# A helical minibinder on the strands and loops of an ImmA/IrrE peptidase

This site on an ImmA/IrrE family metallo-endopeptidase from Eubacteriales posed a problem of mixed chemistry. Its strands displayed aromatic rings beside an aspartate, while its loops combined leucines with acidic side chains and exposed backbone. A binder had to cover the greasy surface without leaving the polar groups stripped of water and short of partners. All structures and outcomes described here were computed, not measured.

Target sequence: MELTPEKYIRLKRIINNCKALCKSSNPFELCKILNIKIYFLPLENGLFGFADISSSDEQPLKSKATIFISSCVSSYAQKIICAHELGHILLQRDQSLNLLDSSNPANSISEYEANLFAIELLPQIYIGVKDYRCLSREELYNYMIKKLSHTFFTLKSDNT

Starting binder, 63 residues: MSEEEEILEHMRRVIEKLKERAKKSGSSEAKKEIRKVLKGFAKFLKKNGIVSDIFILLIIIYL

This is the structural model for those sequences.
């Protein structure tokens, strides 16, 4: 695992709190409970979503955060994107915008943490044989992108 | 605050942050990512018939 034990314990604590607030663990429902605004926009060309975290001088729990989700992907993919962005908001309070933070997101620890959060919240999205906690940050990133891109570009010519 | 004013304020906040990051980075990859965001904003505003200073600025400067 590429998270420290302390970071993983904190991640699990926040996941457990999310499940206590919302039995379904539905990230859209969690956003309503947490007063997180969601907008669906025609984001294209591999941009699936992003989060804008309030830069107010107050605590992040008191400030408003916003998630922007691509309207160009399936509702299944939008749910995964929402969970990923919620991970940024809940775990990475010192980030104000999660765009352009890394030139290589496949090697980003912050993206690894958000992807891990998404799987912990929605475990059904991971169907690999290898334990997802044993994947490298690049392996996990590639899995998640493939998962989202598959639902984004379902091939009609090869399927009946 | 109306729903239109709320989304415009959120968009303005994102645009401001993107401008600051573009000054620091300047890479072609960063510019491509910024354009994807701004294009998404512009398409949303056009589809919903929202006319504002942000929409005009997006059309002139970035689209």
């Amino acid at each position: 695992m590429e998270l420290t034990p302390e970071k993983y314990i904190r991640l699990k604590r926040i996941i457990n709190n999310c499940k206590a607030l919302c039995k379904s663990s539905n990230p859209f429902e969690l956003c309503k409970i947490l007063n997180i605004k969601i907008y669906f926009l025609p984001l294209e060309n591999g941009l699936f979503g992003f989060a804008d975290i309030s830069s107010s001088d107050e605590q992040p729990l008191k400030s408003k955060a916003t998630i922007f989700i691509s309207s160009c992907v399936s509702s299944y993919a939008q749910k995964i994107i929402c969970a990923h962005e919620l991970g940024h908001i809940l775990l990475q309070r010192d980030q104000s915008l999660n765009l352009l933070d890394s030139s290589n997101p496949a090697n980003s620890i912050s993206e690894y943490e958000a992807n891990l959060f998404a799987i912990e919240l929605l475990p059904q999205i991971y169907i690999g044989v290898k334990d997802y906690r044993c994947l490298s940050r690049e392996e996990l990133y590639n899995y998640m992108i493939k998962k989202l891109s598959h639902t984004f570009f379902t091939l009609k010519s090869d399927n009946t | 605050m109306s729903e239109e004013e709320e989304i415009l304020e959120h968009m303005r906040r994102v645009i401001e942050k993107l401008k600051e990051r573009a000054k620091k980075s300047g890479s072609s990859e960063a510019k491509k990512e910024i354009r994807k965001v701004l294009k998404g904003f512009a398409k949303f505003l056009k589809k919903n018939g929202i006319v504002s200073d942000i929409f005009i600025l997006l059309i002139i400067i970035y689209l």

In the starting model, binder helix 1 ran from target Y39 past D52 to L97, while helix 2 lay against target L41, F50 and the neighboring loops. A script chose the mutations. Each candidate was built from and compared with the incumbent, the best design up to that point, and its mutations were kept only if it ranked better.

## The polar edges

K47E ranked better than the starting design. The lysine, on binder helix 2, had no consistent partner, and the glutamate only grazed target P42. So faint a contact did not explain the gain, although reversing the charge may have eased repulsion along a lysine-rich helix. This candidate became the incumbent.

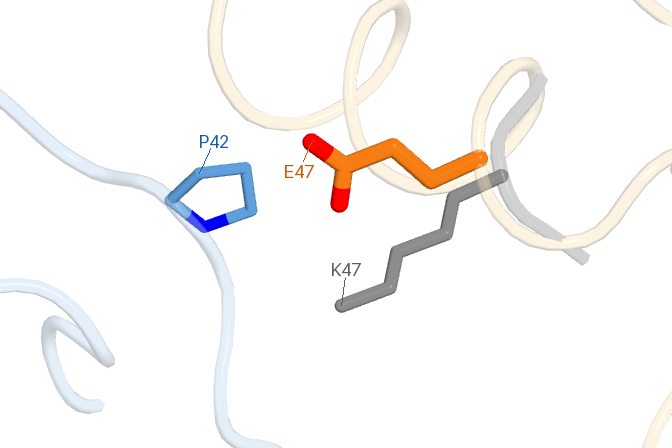
K47E beside target P42, with the old side chain in gray, the new one in orange and the target in blue. In every panel, a dashed line is a polar contact in that particular model; the text goes by what most predictions agree on, which may be fewer bonds.

H10D+R13K+K39R left predicted affinity about the same, and the incumbent stayed. On helix 1, H10 had rested against target Y39, L61 and T66, hydrogen bonding to T66. Aspartate instead formed a salt bridge with target K37 and a hydrogen bond with Y39, and binder E6 also paired with that lysine. Meanwhile R13K gave up a salt bridge to target D52, and binder position 39 remained unengaged. The polar gains and losses may have cancelled.

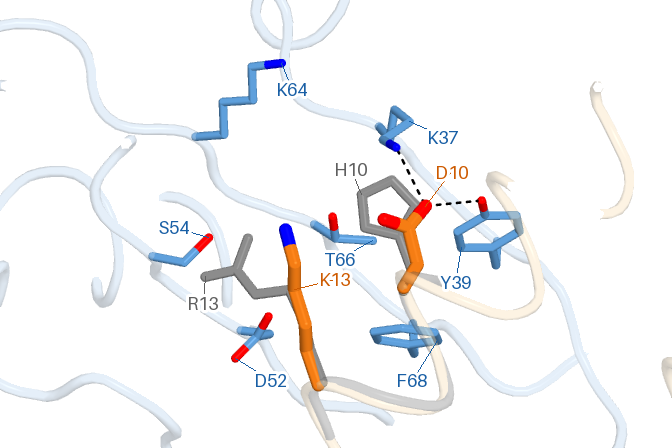
H10D and R13K near target K37, Y39, D52 and T66.

H10L+R13K+K43L ranked worse. Binder L10 lay against target Y39, T66 and F68 but could not hydrogen bond as histidine had. K13 lost the bridge to target D52, and on helix 2, L43 kept target P42 but lost the bridge to E44. Binder V14 also came away from target F50 and F68. The added hydrophobicity apparently did not repay these losses.

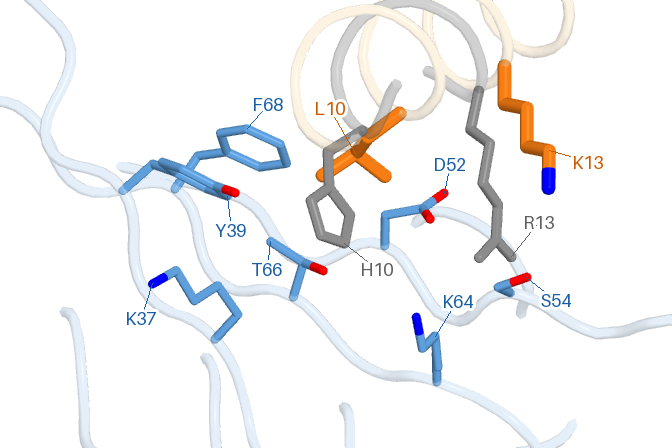
H10L and R13K with target Y39, D52, T66 and F68.

## The aromatic face and its flanking loops

With V37A, predicted affinity was far lower. The valine, on helix 2, had nestled against target F50 and L99, linking a strand to a loop. The alanine variant could not be placed reliably on the target, so there were no new contacts to read. In this sequence background, losing the valine's methyl groups may have left too little packing to seat the helix.

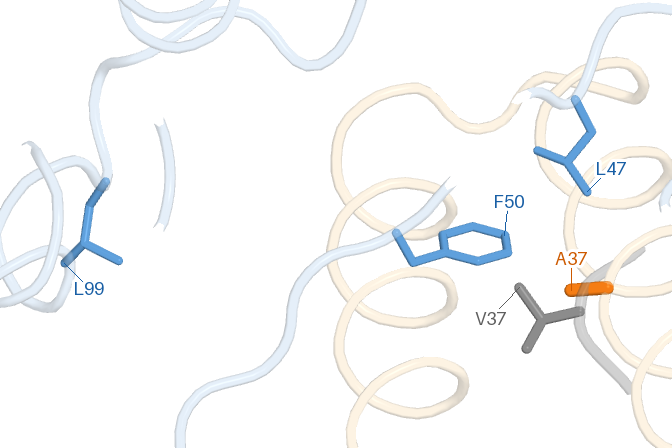
V37A with target L47, F50 and L99.

E6D+E33D+V37I ranked worse than the incumbent. Isoleucine preserved the contacts with target F50 and L99, binder D6 gained a salt bridge to target K37 and a hydrogen bond to Y39, and binder position 33 stayed marginal. Along helix 1, however, E9 and H10 left target L61, and R21 stopped packing against target L97. Those losses may have outweighed the new bonds, though no single mutation could be blamed.

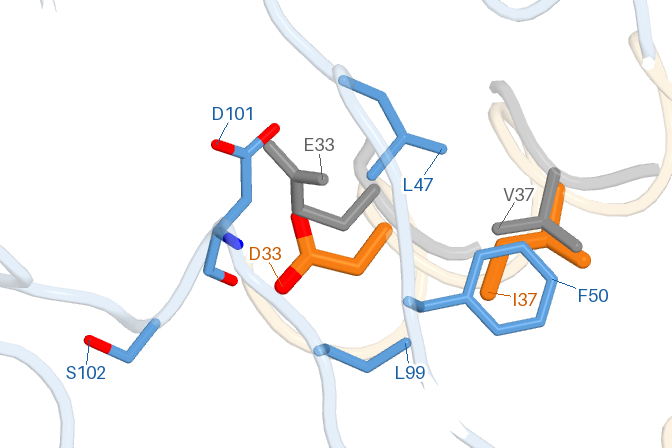
V37I and E33D near target L47, F50, L99 and S102.

The candidate M1R+I7T+R21I ranked far worse and gave no dependable model of the complex. Binder M1 had been peripheral, but I7 had leaned on target Y39, and R21 had hydrogen bonded to the backbone of target L97 and L99 while pairing with D101. An isoleucine side chain can do neither, and threonine offers a ring less nonpolar surface. Either change could have contributed.

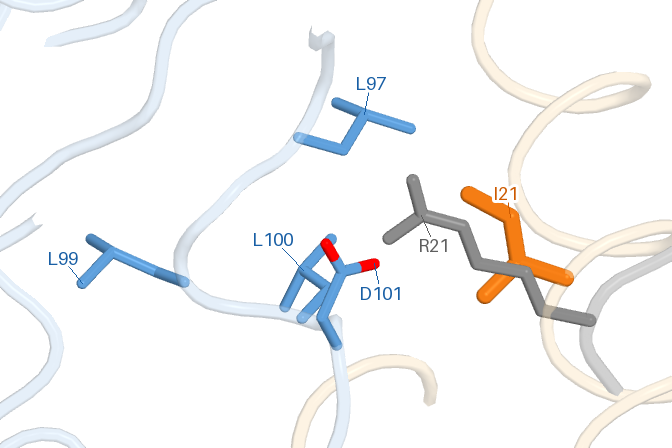
R21I beside target L97, L99, L100 and D101.

F41L lowered predicted affinity sharply. From helix 2, the phenylalanine had reached into the hydrophobic cluster of target L41, F50 and F68. With leucine, no convincing binding mode emerged. Since leucine is also greasy, the result suggested that the size and flat shape of the ring mattered here.

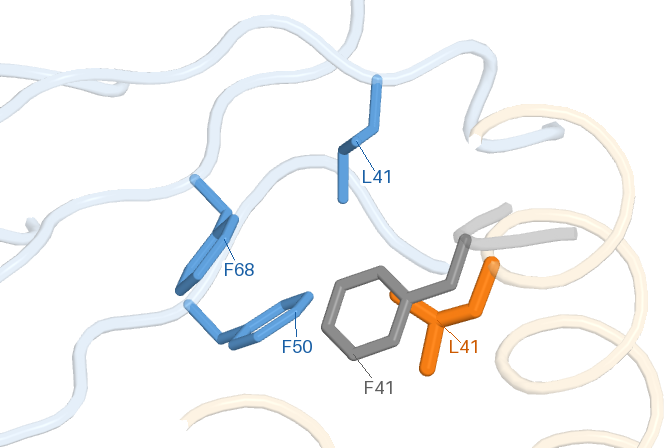
F41L against target L41, F50 and F68.

E6Y+E9F+V37A ranked far worse, and its placement was uncertain. On helix 1, E6 had only brushed the target and E9 had touched target L61. Aromatic rings at these peripheral positions failed to rescue V37A, which had already been costly alone. Their own effect could not be separated out.

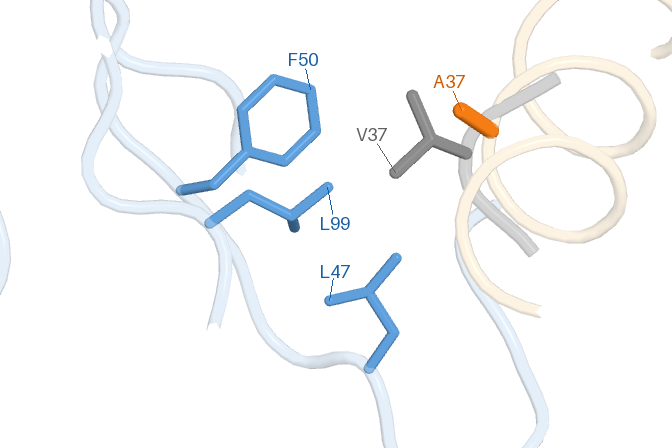
V37A near target L47, F50 and L99, with the variant laid onto the earlier design's pose.

Predicted affinity was also far lower for F41A. Only a methyl group remained of the side chain that had met target L41, F50 and F68, and the model did not settle on a trustworthy arrangement. As with leucine, the likely cause was an underfilled hydrophobic center.

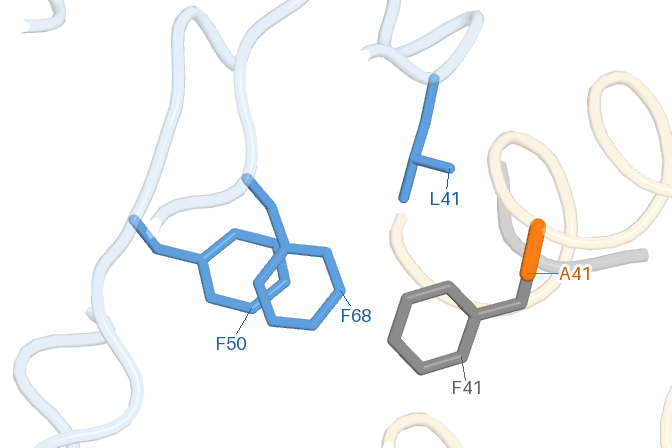
F41A with target L41, F50 and F68, superimposed on the earlier design's pose.

## Around target D52 and P42

K17R ranked far worse. On helix 1, the lysine had paired with target D52, hydrogen bonded to the backbone of I53 and S96, and lain along S96 and L97. Arginine kept the salt bridge and the bond to target I53 but lost those loop contacts, and binder R21 lost its packing on target L97. Positive charge alone was evidently insufficient, perhaps because the broad guanidinium fitted poorly between strand and loop.

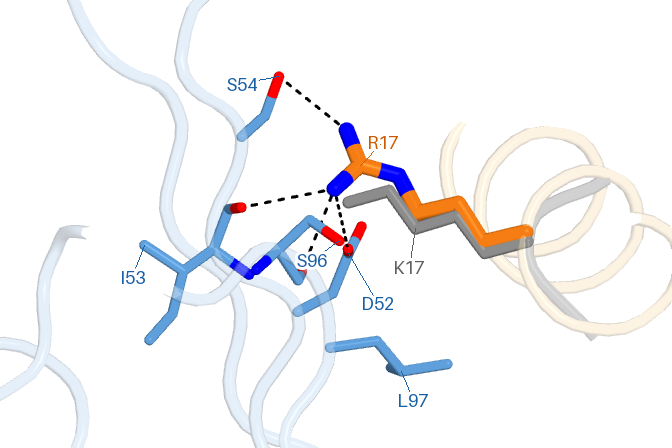
K17R among target D52, I53, S54, S96 and L97.

For H10Y+K17S+K36Y, predicted affinity was far lower, with no credible docked structure. Serine lacked the reach and charge that binder K17 had brought to target D52. The tyrosines replaced H10, which had bonded to target T66, and K36 on helix 2, which had bonded to the backbone of target N45. Losing K17 was a plausible cause, but it was not isolated.

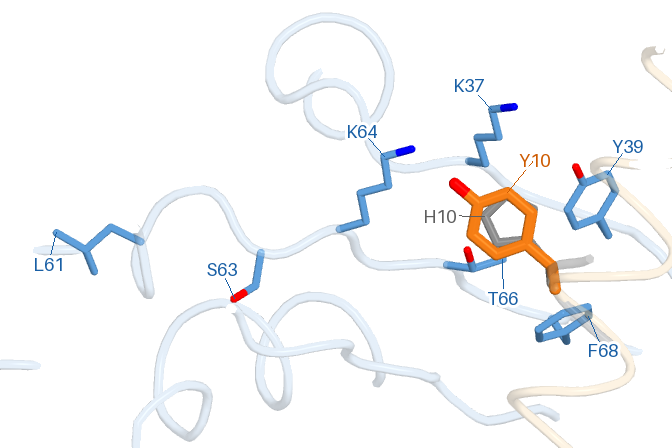
H10Y with target Y39, L61, T66 and F68.

F44M ranked far worse than the incumbent. This helix 2 phenylalanine had covered target L41 and P42, whereas methionine reached only L41. The visible change was small for so large a penalty. A rigid ring probably covered the proline and its surroundings better than a flexible chain could.

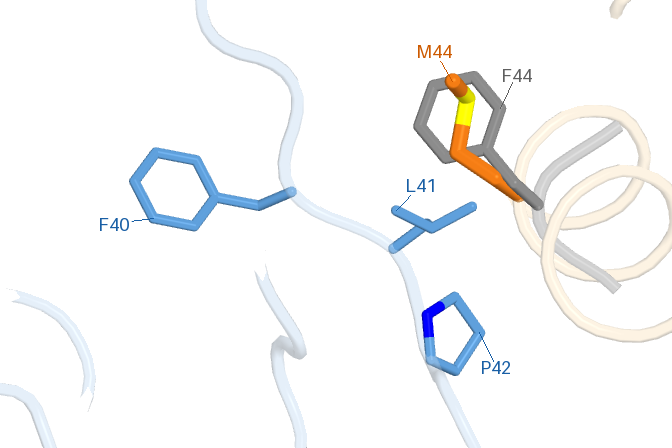
F44M beside target F40, L41 and P42.

## The D101 loop and the adjoining strands

M11F+A30V+E33Q raised predicted affinity and became the incumbent, with K47E retained. On helix 1, M11 had scarcely reached target L41, while F11 settled against target Y39 and F68. On helix 2, E33 had only skimmed target L47, while Q33 met target L99 and N104 and hydrogen bonded to D101. Binder V30 made no lasting contact.

Binder K36 also gained a salt bridge to target D101 and a hydrogen bond to S103, although H10 lost its bond to target T66 and K17 left target S96. The ring plausibly extended the aromatic cluster, and a neutral amide should approach an aspartate more easily than glutamate can. The credit, however, belonged to the mutations as a group.

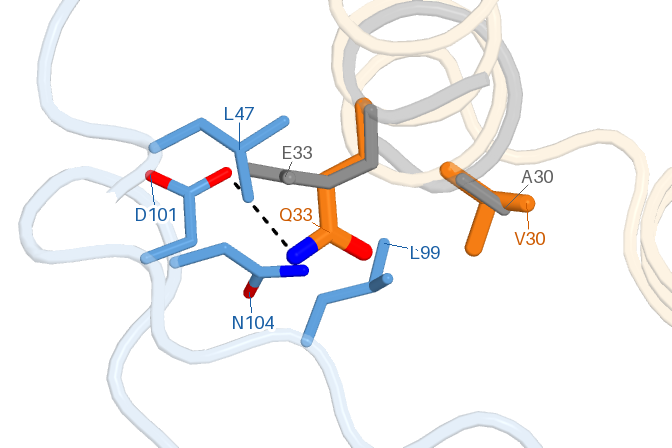
E33Q and A30V with target L47, L99, D101 and N104.

K32E+K39R+F41L ranked worse than this new incumbent. Binder position 32 stayed out of contact, and R39, also on helix 2, found a salt bridge with target E44. The new leucine touched target L41 and F68 but missed F50, and binder H10 left target K37 and Y39. The added bridge apparently could not make up for the missing ring.

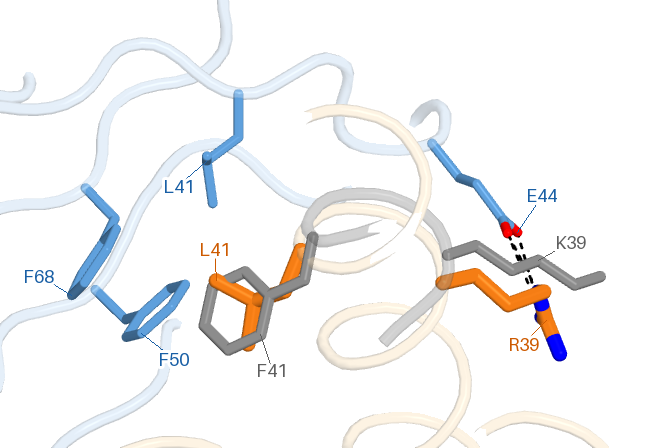
F41L and K39R with target L41, E44, F50 and F68.

Predicted affinity was likewise lower with L38V+K39R+F41L. Binder position 38 had no regular target partner before or after. Again R39 paired with target E44, and again the leucine at binder position 41 fell short of target F50. The repetition pointed toward the shared F41L more than toward the helix 2 mutations that differed.

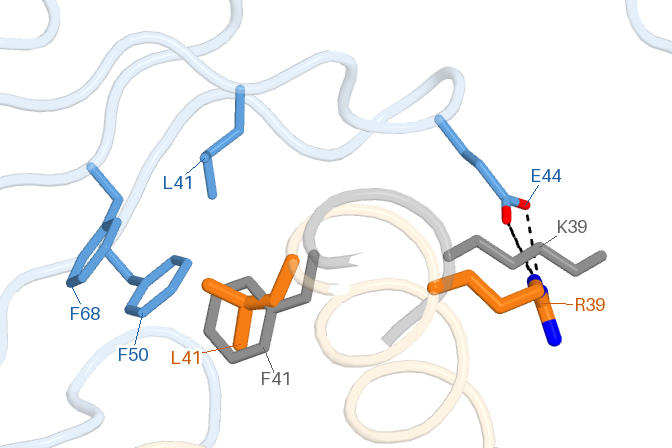
F41L and K39R shown against target L41, E44, F50 and F68.

H10Y+Q33Y+K43L ranked worse, and the binder shifted on the target. Its Y10 hydrogen bonded to target D52 and T66, but R13 lost its bridge to that aspartate and V14 left target F50 and F68. Binder Y33 lay among target L47, L99 and L100 without the bond to D101, and L43 gave up the bridge to target E44. The bulky rings may have won their contacts at the expense of the overall fit.

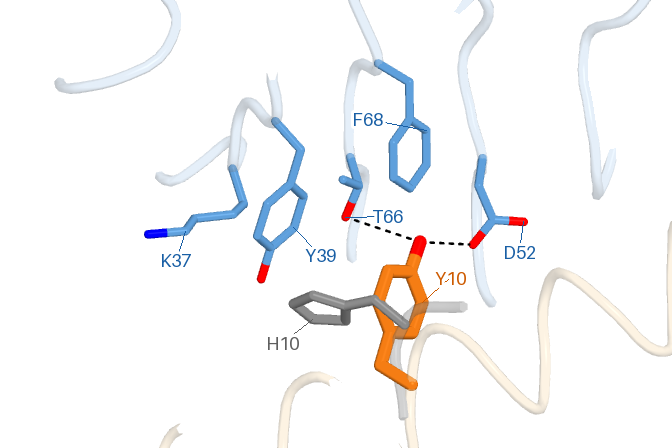
H10Y among target K37, Y39, D52, T66 and F68.

V37A, tried on the current incumbent, ranked about the same and was not adopted. Alanine kept target F50 but lost L99. The binder moved, bringing F11 onto target L41 and E29 onto target S103, while H10 traded target K37 and Y39 for a bond to T66. The same mutation had earlier been very costly, so the contacts that arrived with M11F+A30V+E33Q may have reduced reliance on the valine.

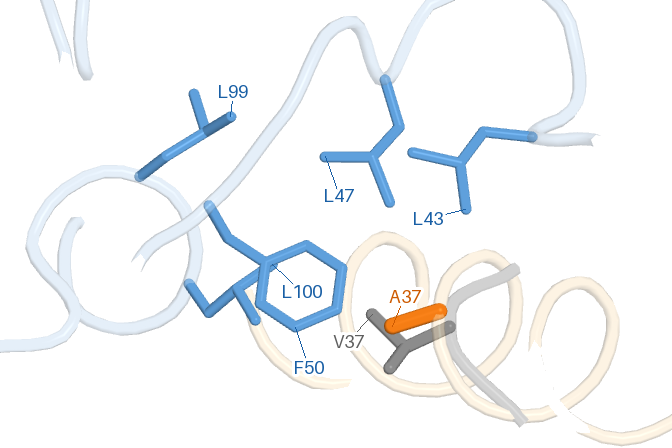
V37A near target L43, L47, F50, L99 and L100.

F41L, tried alone on the same incumbent, ranked far worse. Leucine held target L41 and F68 but lost F50, the binder repositioned, and its H10 parted from target K37 and Y39. The ring therefore seemed necessary in both backgrounds. The milder penalties when K39R accompanied F41L hinted at partial compensation through target E44, although each of those candidates carried another mutation too.

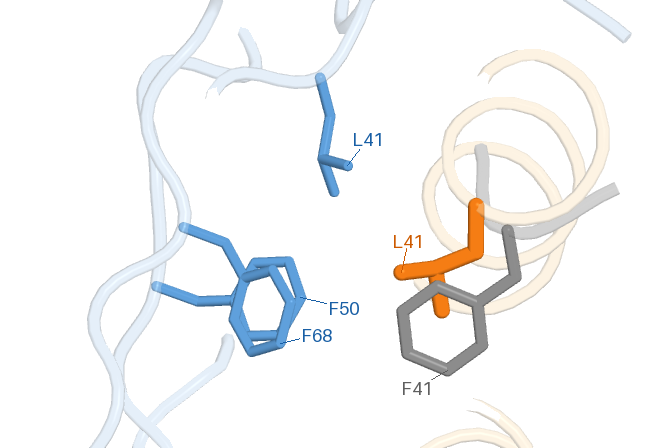
F41L within reach of target L41, F50 and F68.

## What the site asks of a binder

The best design overall was K47E+M11F+A30V+E33Q. It ranked better than the start, and its interface was predicted with confidence.

Final sequence: MSEEEEILEHFRRVIEKLKERAKKSGSSEVKKQIRKVLKGFAKFLKENGIVSDIFILLIIIYL

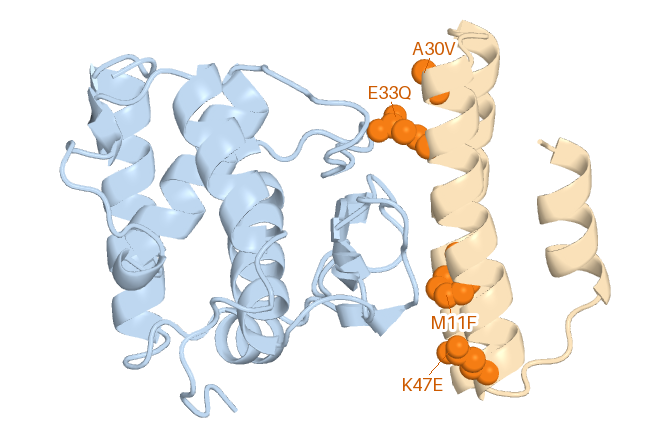
The final complex, with the target in pale blue, the binder in pale orange and the side chains changed from the start as orange spheres.

The predictions favored an aromatic center: binder F41 against target L41, F50 and F68, with binder F44 alongside. Every nonaromatic replacement tried at these positions ranked worse. Binder V14 and V37 supplied compact packing on target F50, although the need for V37 depended on the rest of the interface. The best design also placed F11 against target Y39 and F68 and a neutral Q33 by target D101, features tested only together and with V30. Glutamate was preferred to lysine at binder position 47, for no clear structural reason.

Around that center, the predictions favored well-fitted polar side chains. The clearest was lysine at binder position 17, spanning target D52 and the L97 loop, where even arginine was a poor substitute. Evidence from combined mutations also supported keeping binder R21 and K36 against the target's loop backbones and K43 beside target E44. The changes to avoid, by these predictions, were removing the central rings, treating like charges as interchangeable, and giving up salt bridges or hydrogen bonds at the rim for extra hydrophobic bulk.